# Nanobody variants against a DUF1844 domain-containing protein

The target is a DUF1844 domain-containing protein from Thermotogaceae.

Target sequence: MEEKKEKLSMKDLILLFFSTISARCWARLGLTEDEYGDFYQDLEEARLGIDMLDAIFNKIKGLVDEEVRREMEGVLSTLKLNYFHQYQKSKKKETKNA

Starting nanobody, numbered sequentially along the chain: QLQLVESGGGLVQAGGSLRLSCTASGSAFIMGWFRQGPGKEREFVAHIVVSDGSTYYADSVKGRFTISRDNAKNTLYLQMNSLKSEDTAVYYCAAYPSPWSFRLVWGKGTRVTVSS

Predicted starting complex, target first:
């Protein structure tokens, strides 16, 4: 049986990348295992990923249905909230060690 | 597949307390609560990050509601104190099953009615 010949749309590919970058952002926040199985925080990398997700969302939000738009906005908001809190925890550690 | 089952909703007088539970049938990375009041859009209430236990709350519930999780039972709780009529809503358990998903898994909801 020949495999299905449907072509991945650019929109589908962009949503796949959005999902993949989101996962990397969670890892760079130190909140999930990274690609090597380690908990490792790098907030500059997390911020870069979040900024890119924000740009992608703003470009695509009118091209996806309302449910998908709300879901993308939801995870982006959740990432930003967790970035802020991890950043504040990081600043608190620096002050304590000073 | 992750499934979420809420319980604990009911009728309570203003100023009272109620505790909601949500049992998960699989792994979750972030678990939380949303609510939808009459004629309103669904809104965020609180979430907990499973890996480090960090908690986050909407401004409207800070100081009154407490989210917690029992890891052994894979059960999420929402303790609701000092309830107000504006807390009347269907409360939904929700979870991100993995970091790769931006689509929440939703429970069926449990109704909370706060009477004056």
């Amino acid at each position: 049986m020949e495999e299905k010949k449907e072509k991945l749309s650019m929109k589908d590919l962009i949503l796949l990348f959005f999902s993949t970058i989101s996962a990397r952002c969670w890892a760079r926040l130190g909140l999930t295992e990274d690609e090597y199985g380690d908990f490792y925080q790098d907030l500059e990398e997390a911020r870069l990923g979040i900024d890119m997700l924000d740009a992608i969302f703003n470009k695509i939000k009118g091209l996806v249905d309302e449910e998908v738009r709300r879901e993308m906005e939801g995870v982006l908001s959740t990432l930003k909230l967790n970035y802020f809190h991890q950043y504040q925890k990081s600043k608190k550690k620096e002050t304590k060690n000073a | 597949q992750l499934q979420l089952v809420e319980s604990g909703g009911g009728l309570v007088q203003a100023g009272g307390s109620l505790r909601l539970s949500c049992t998960a049938s699989g792994s979750a990375f972030i678990m939380g609560w949303f609510r939808q009041g009459p004629g309103k859009e669904r809104e965020f209430v609180a979430h907990i990050v499973v890996s480090d236990g960090s908690t986050y709350y909407a401004d409207s519930v800070k100081g009154r509601f407490t989210i917690s999780r029992d890891n052994a039972k894979n059960t999420l709780y929402l303790q609701m104190n000092s309830l107000k009529s504006e807390d009347t809503a269907v409360y939904y358990c929700a979870a991100y099953p993995s970091p790769w998903s931006f689509r929440l898994v939703w429970g069926k909801g449990t109704r909370v009615t706060v009477s004056s």

All structures and outcomes here are computed predictions, plausible but not checked by experiment.

## Trial 1: F102W

Binder F102 lies against the helical target residues F18, S19, E71, M72 and V75, and F102W enlarges its ring. The mutation is predicted to be neutral, so the starting design remains the parent, the best design so far.

The tryptophan gives up target F18, keeps the other partners and reaches L15 and V68, while binder F29 picks up target L31. This largely hydrophobic patch seems to accept either aromatic side chain.

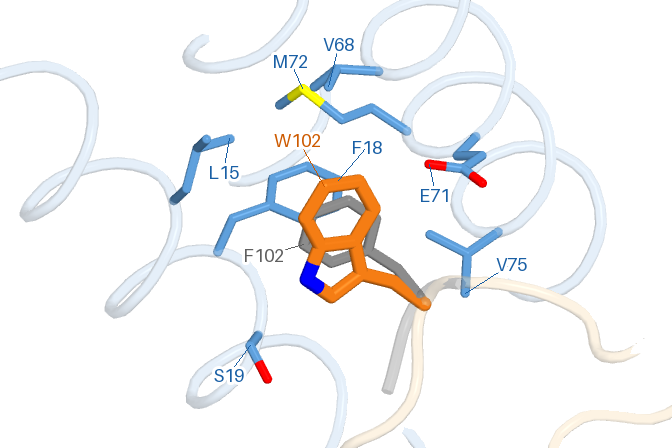
F102W among target L15, F18, S19, V68, E71, M72 and V75, with the old side chain gray, the new one orange and target residues blue. The close-ups each come from a single predicted structure, whose polar contacts are dashed; the text follows the consensus of the predictions, so the two can differ.

## Trial 2: H47I and F102R

H47I replaces a binder histidine that hydrogen-bonds to target N82, and F102R puts a charge where a ring meets target F18, M72 and V75. The pair ranks far worse and is dropped.

The variant cannot be placed reliably on the target. An isoleucine side chain cannot hydrogen-bond, and arginine is costly to bury among nonpolar groups, so either mutation could be responsible.

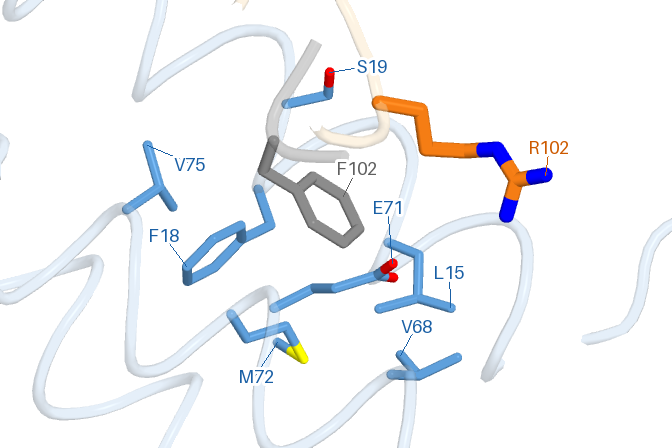
F102R overlaid on the parent's pose, near target F18, E71, M72 and V75.

## Trial 3: Y96D

Binder Y96 rests on target V75 and hydrogen-bonds to its backbone. With Y96D, computed binding goes down sharply, and the tyrosine stays.

No dependable pose emerges. Aspartate is probably too short to reach the same backbone, and it offers a charge where the target valine had a ring to lean on.

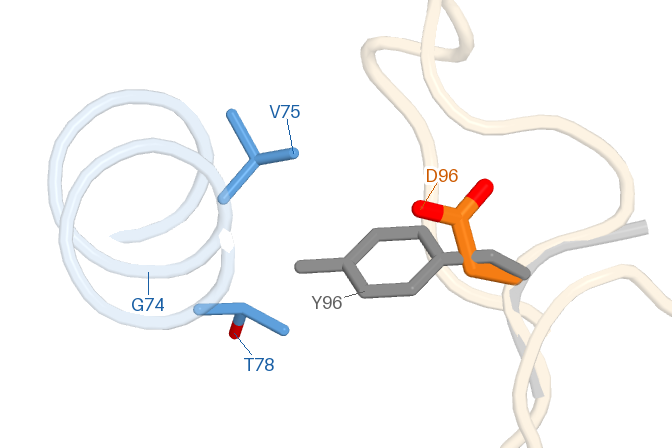
Y96D overlaid on the parent's pose, beside target G74, V75 and T78.

## Trial 4: F29Y

F29Y adds a hydroxyl to the binder ring that sits against target W26 and T32. This small addition is predicted to be strongly deleterious and is not kept.

The binder's position becomes uncertain. One possibility is that the site has neither room nor a hydrogen-bond partner for a polar group at the ring's tip.

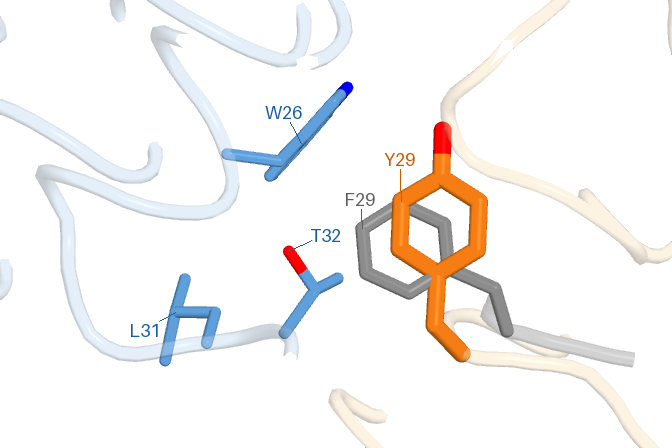
F29Y with target W26, L31 and T32.

## Trial 5: Y96A and R103H

Y96A strips away the binder side chain that contacts target V75, while R103H replaces an arginine salt-bridged to target E67 and E71. The variant is predicted to bind far worse, leaving the parent unchanged.

The modelled complex is too uncertain to show new contacts. Alanine cannot supply the tyrosine's packing or hydroxyl, and a short, mostly uncharged histidine is unlikely to preserve the salt bridges. Their separate costs are unknown, though the result agrees with trial 3 in suggesting that binder Y96 matters.

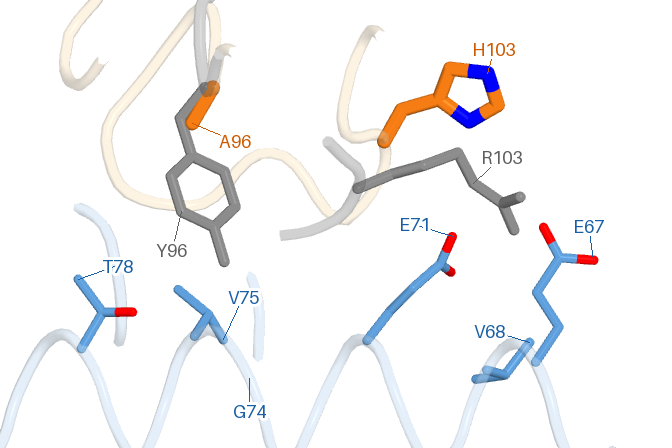
Y96A and R103H overlaid on the parent's pose, with target E67, E71, V75 and T78.

## Trial 6: V49L

Binder V49 touches L31 in a target loop, and V49L lengthens it by a carbon. The result ranks far below the parent, so valine is retained.

There is no trustworthy pose to inspect. Leucine is still hydrophobic but branches farther from the backbone, which may be an awkward shape here.

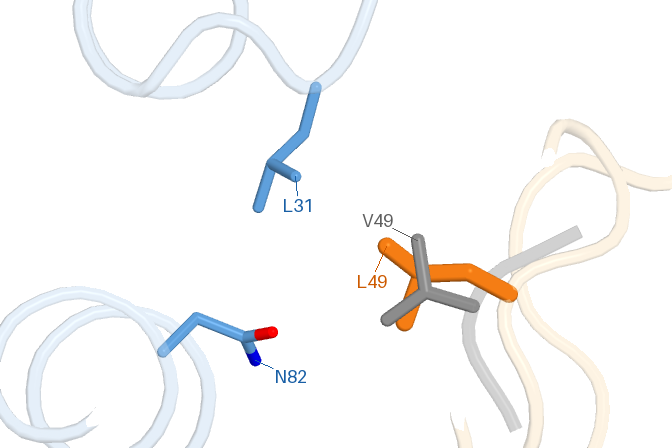
V49L with target L31 and N82.

## Trial 7: I30W and R103Y

I30W enlarges a binder residue that contacts target W26, and R103Y exchanges the arginine paired with target E67 and E71 for an uncharged ring. Together they are predicted to be beneficial, and both enter the parent.

Binder W30 keeps the contact with target W26 and adds a hydrogen bond to T78. Binder Y103 lies against target E71 without the salt bridges. Elsewhere, hydrogen bonds appear from binder D52 to target Q86 and from the backbone of binder L104 to target E71. These additions may outweigh the lost charge pairing, but neither mutation can be credited alone.

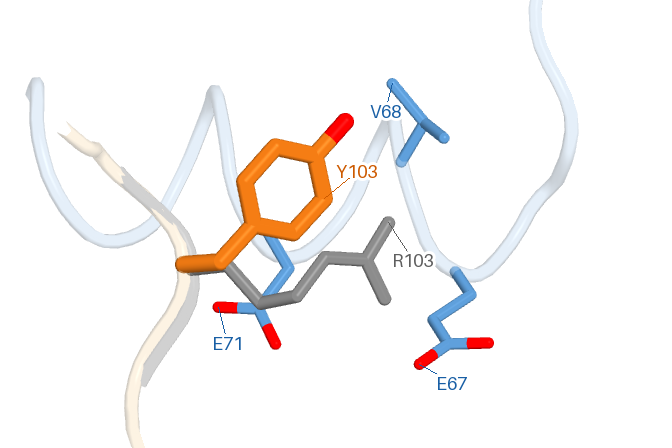
R103Y with target E67, V68 and E71.

## Trial 8: W30S

W30S puts a small polar group in place of the binder indole that meets target W26 and hydrogen-bonds to T78. Computed binding falls steeply, and the parent keeps its tryptophan.

The prediction does not settle on an arrangement. Serine can hydrogen-bond, but it probably lacks the reach for target T78 and the nonpolar bulk that both isoleucine and tryptophan present to target W26.

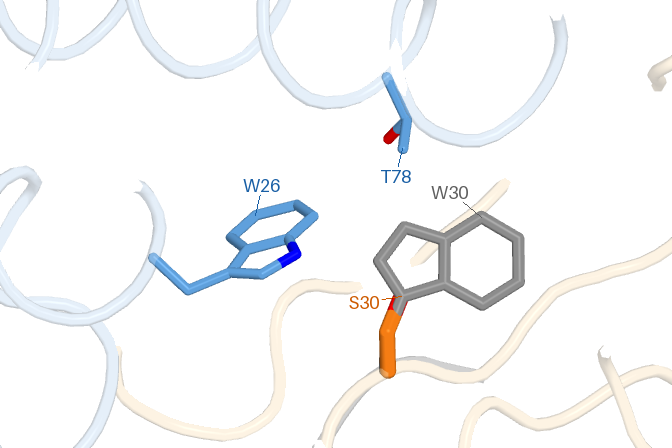
W30S overlaid on the parent's pose, next to target W26 and T78.

## Trial 9: P99V

Binder P99 nestles against target A23, W26 and T32. Swapping it for valine in P99V is predicted to be harmless, but brings no advantage and is not carried forward.

Valine touches the same target residues, although the hydrogen bond between binder D52 and target Q86 disappears. A compact nonpolar shape appears to matter more here than proline's rigid backbone.

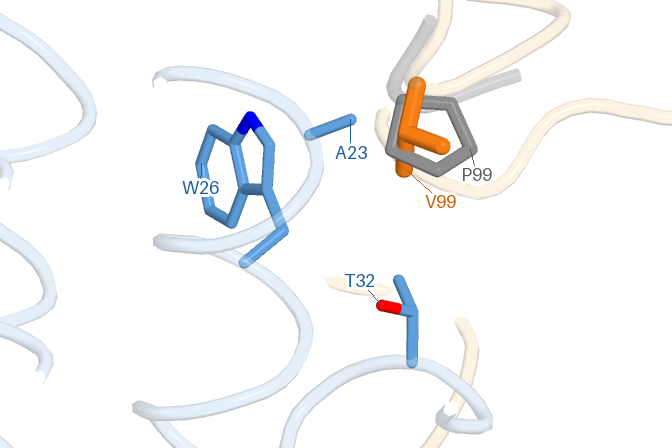
P99V with target A23, W26 and T32.

## Trial 10: P99Y

P99Y introduces a large aromatic at the same binder position, where proline faces target A23, W26 and T32. It ranks far worse, and proline remains.

The variant has no convincing placement. Since proline and valine are both accommodated, tyrosine most likely overfills the space.

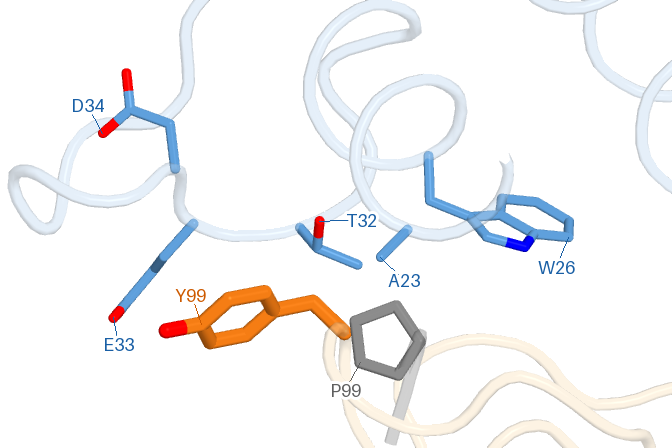
P99Y with target A23, W26, T32, E33 and D34.

## Trial 11: Y56K

Binder Y56 spreads over target L81, N82 and H85 and hydrogen-bonds to N82. Y56K, which substitutes a flexible, charged chain, is predicted to be very harmful and is set aside.

Its contacts cannot be read with confidence. Lysine presumably cannot reproduce the broad, flat surface that tyrosine lays across this stretch of helix.

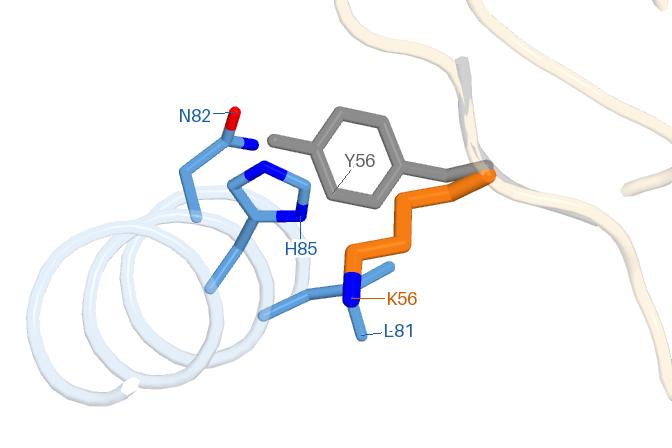
Y56K overlaid on the parent's pose, against target L81, N82 and H85.

## Trial 12: S54H

Binder S54 only grazes target H85, and S54H gives it an imidazole ring. The variant is predicted to bind much worse, so serine stays.

No reliable complex is obtained, and the serine's marginal contact does not explain so large a loss. Crowding or a change in the binder loop's shape is possible.

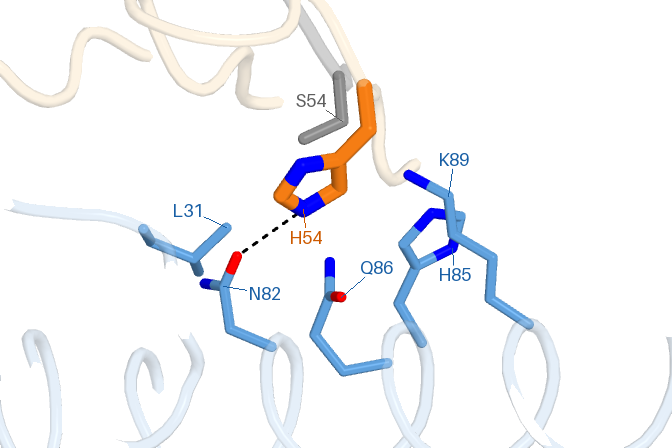
S54H with target L31, N82, H85, Q86 and K89.

## Trial 13: V49I

V49I adds a carbon to the binder valine resting on target L31. Computed binding goes up, and this variant becomes the parent.

Binder I49 holds on to target L31 and also reaches N82, while binder D52 loses its hydrogen bond to target Q86. Unlike leucine, isoleucine keeps valine's branch next to the backbone, so it may fill extra space without disturbing the existing fit.

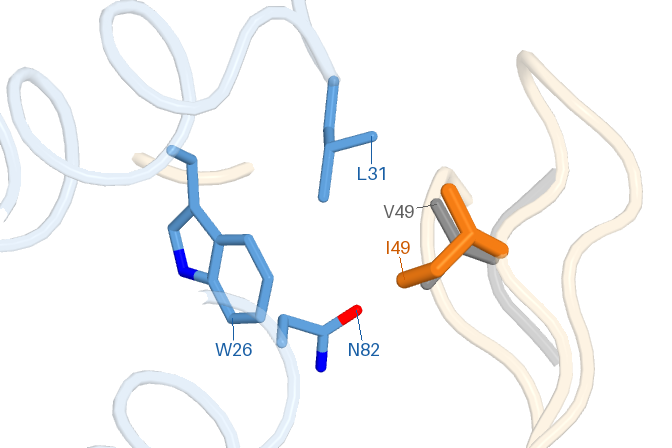
V49I with target W26, L31 and N82.

## Trial 14: L104R

Binder L104 hydrogen-bonds to target E71 through its backbone, and L104R makes its side chain positive. The mutation is predicted to be helpful and joins the parent.

Binder R104 retains the backbone bond and adds a salt bridge to the same glutamate. The gain plausibly comes from pairing opposite charges without sacrificing an existing contact.

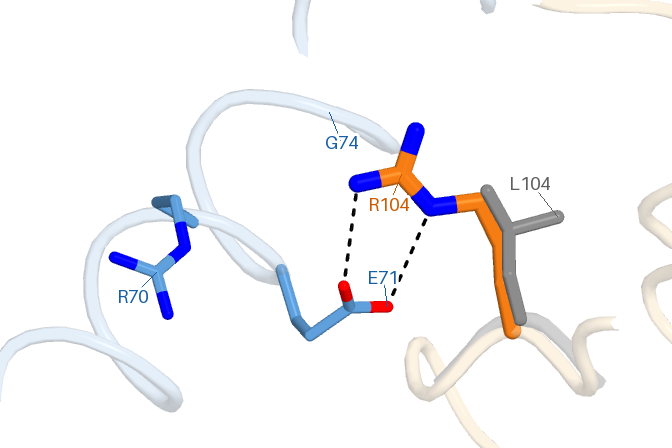
L104R with target R70, E71 and G74.

## Trial 15: F29Y and I49L

F29Y hydroxylates the binder ring beside target W26 and T32, and I49L shifts the branch of the binder residue touching target L31. This combination ranks far worse, and neither mutation is adopted.

The pose is again unresolved. Tyrosine at 29 and leucine at 49 each ranked far worse alone in the starting design, so the suspected mismatches of polarity and shape may persist in this parent.

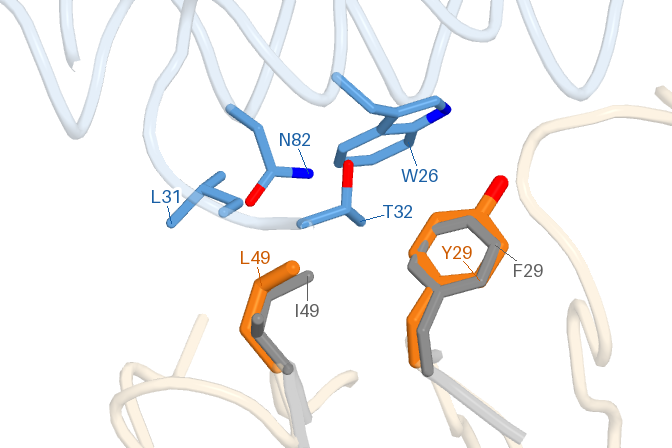
I49L and F29Y with target W26, L31, T32 and N82.

## Trial 16: H47Y and Y56H

Binder H47 and Y56 both touch target L81 and hydrogen-bond to N82, and the tyrosine also lies over target N82 and H85. H47Y and Y56H exchange their side chains. The swap is predicted to be highly deleterious, and the parent stands.

Binder Y47 hydrogen-bonds to target T78 and N82 and sits against T78 and L81, but binder H56 retains only target L81. The losses at 56 may outweigh the new contacts at 47, in line with Y56K, although neither mutation is tested alone.

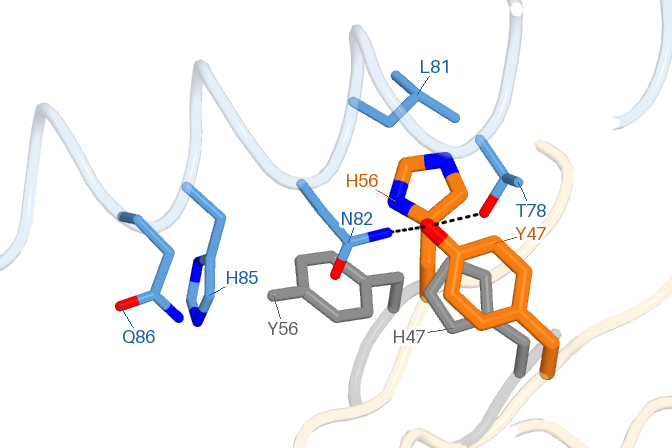
Y56H and H47Y with target T78, L81, N82, H85 and Q86.

## The best design and what the target favors

The best design, from trial 14, carries I30W, V49I, R103Y and L104R. It ranks far better than the start, and its interface is predicted with confidence.

Final sequence: QLQLVESGGGLVQAGGSLRLSCTASGSAFWMGWFRQGPGKEREFVAHIIVSDGSTYYADSVKGRFTISRDNAKNTLYLQMNSLKSEDTAVYYCAAYPSPWSFYRVWGKGTRVTVSS

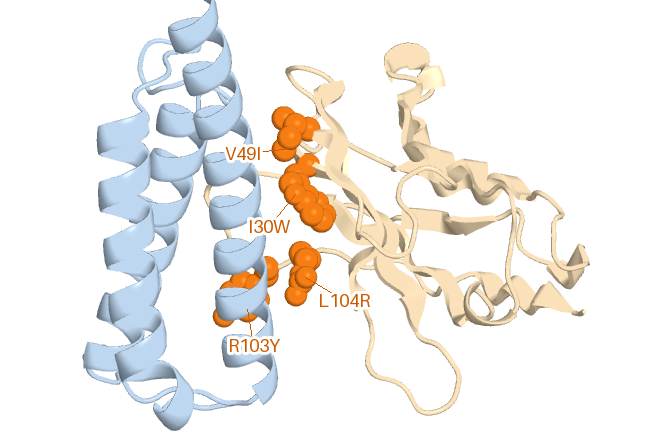
The whole final complex, with the target pale blue, the binder pale orange and side chains that differ from the start as orange spheres.

The predictions favor a binder that covers the target's helices with aromatic side chains. Binder position 102 takes phenylalanine or tryptophan against target M72 and V75, while binder W100, never varied, covers target T20 and A23. Rings that also hydrogen-bond are favored at binder W30 (to target T78), Y96 (to the backbone of target V75), and H47 and Y56 (both to target N82).

Around target W26, L31 and T32, exact shape appears to count. The binder does best with phenylalanine at 29, isoleucine at 49 and a compact proline or valine at 99, with its S51 bonding to the backbone of target L31. At target E71, the predictions favor an arginine at binder 104 alongside Y103.

They disfavor shrinking binder 30 to serine, replacing the tyrosines at 56 or 96, and introducing tyrosine at 29 or 99, leucine at 49 or histidine at 54. A charge at binder 102 is also suspect, though it is tested only alongside another mutation.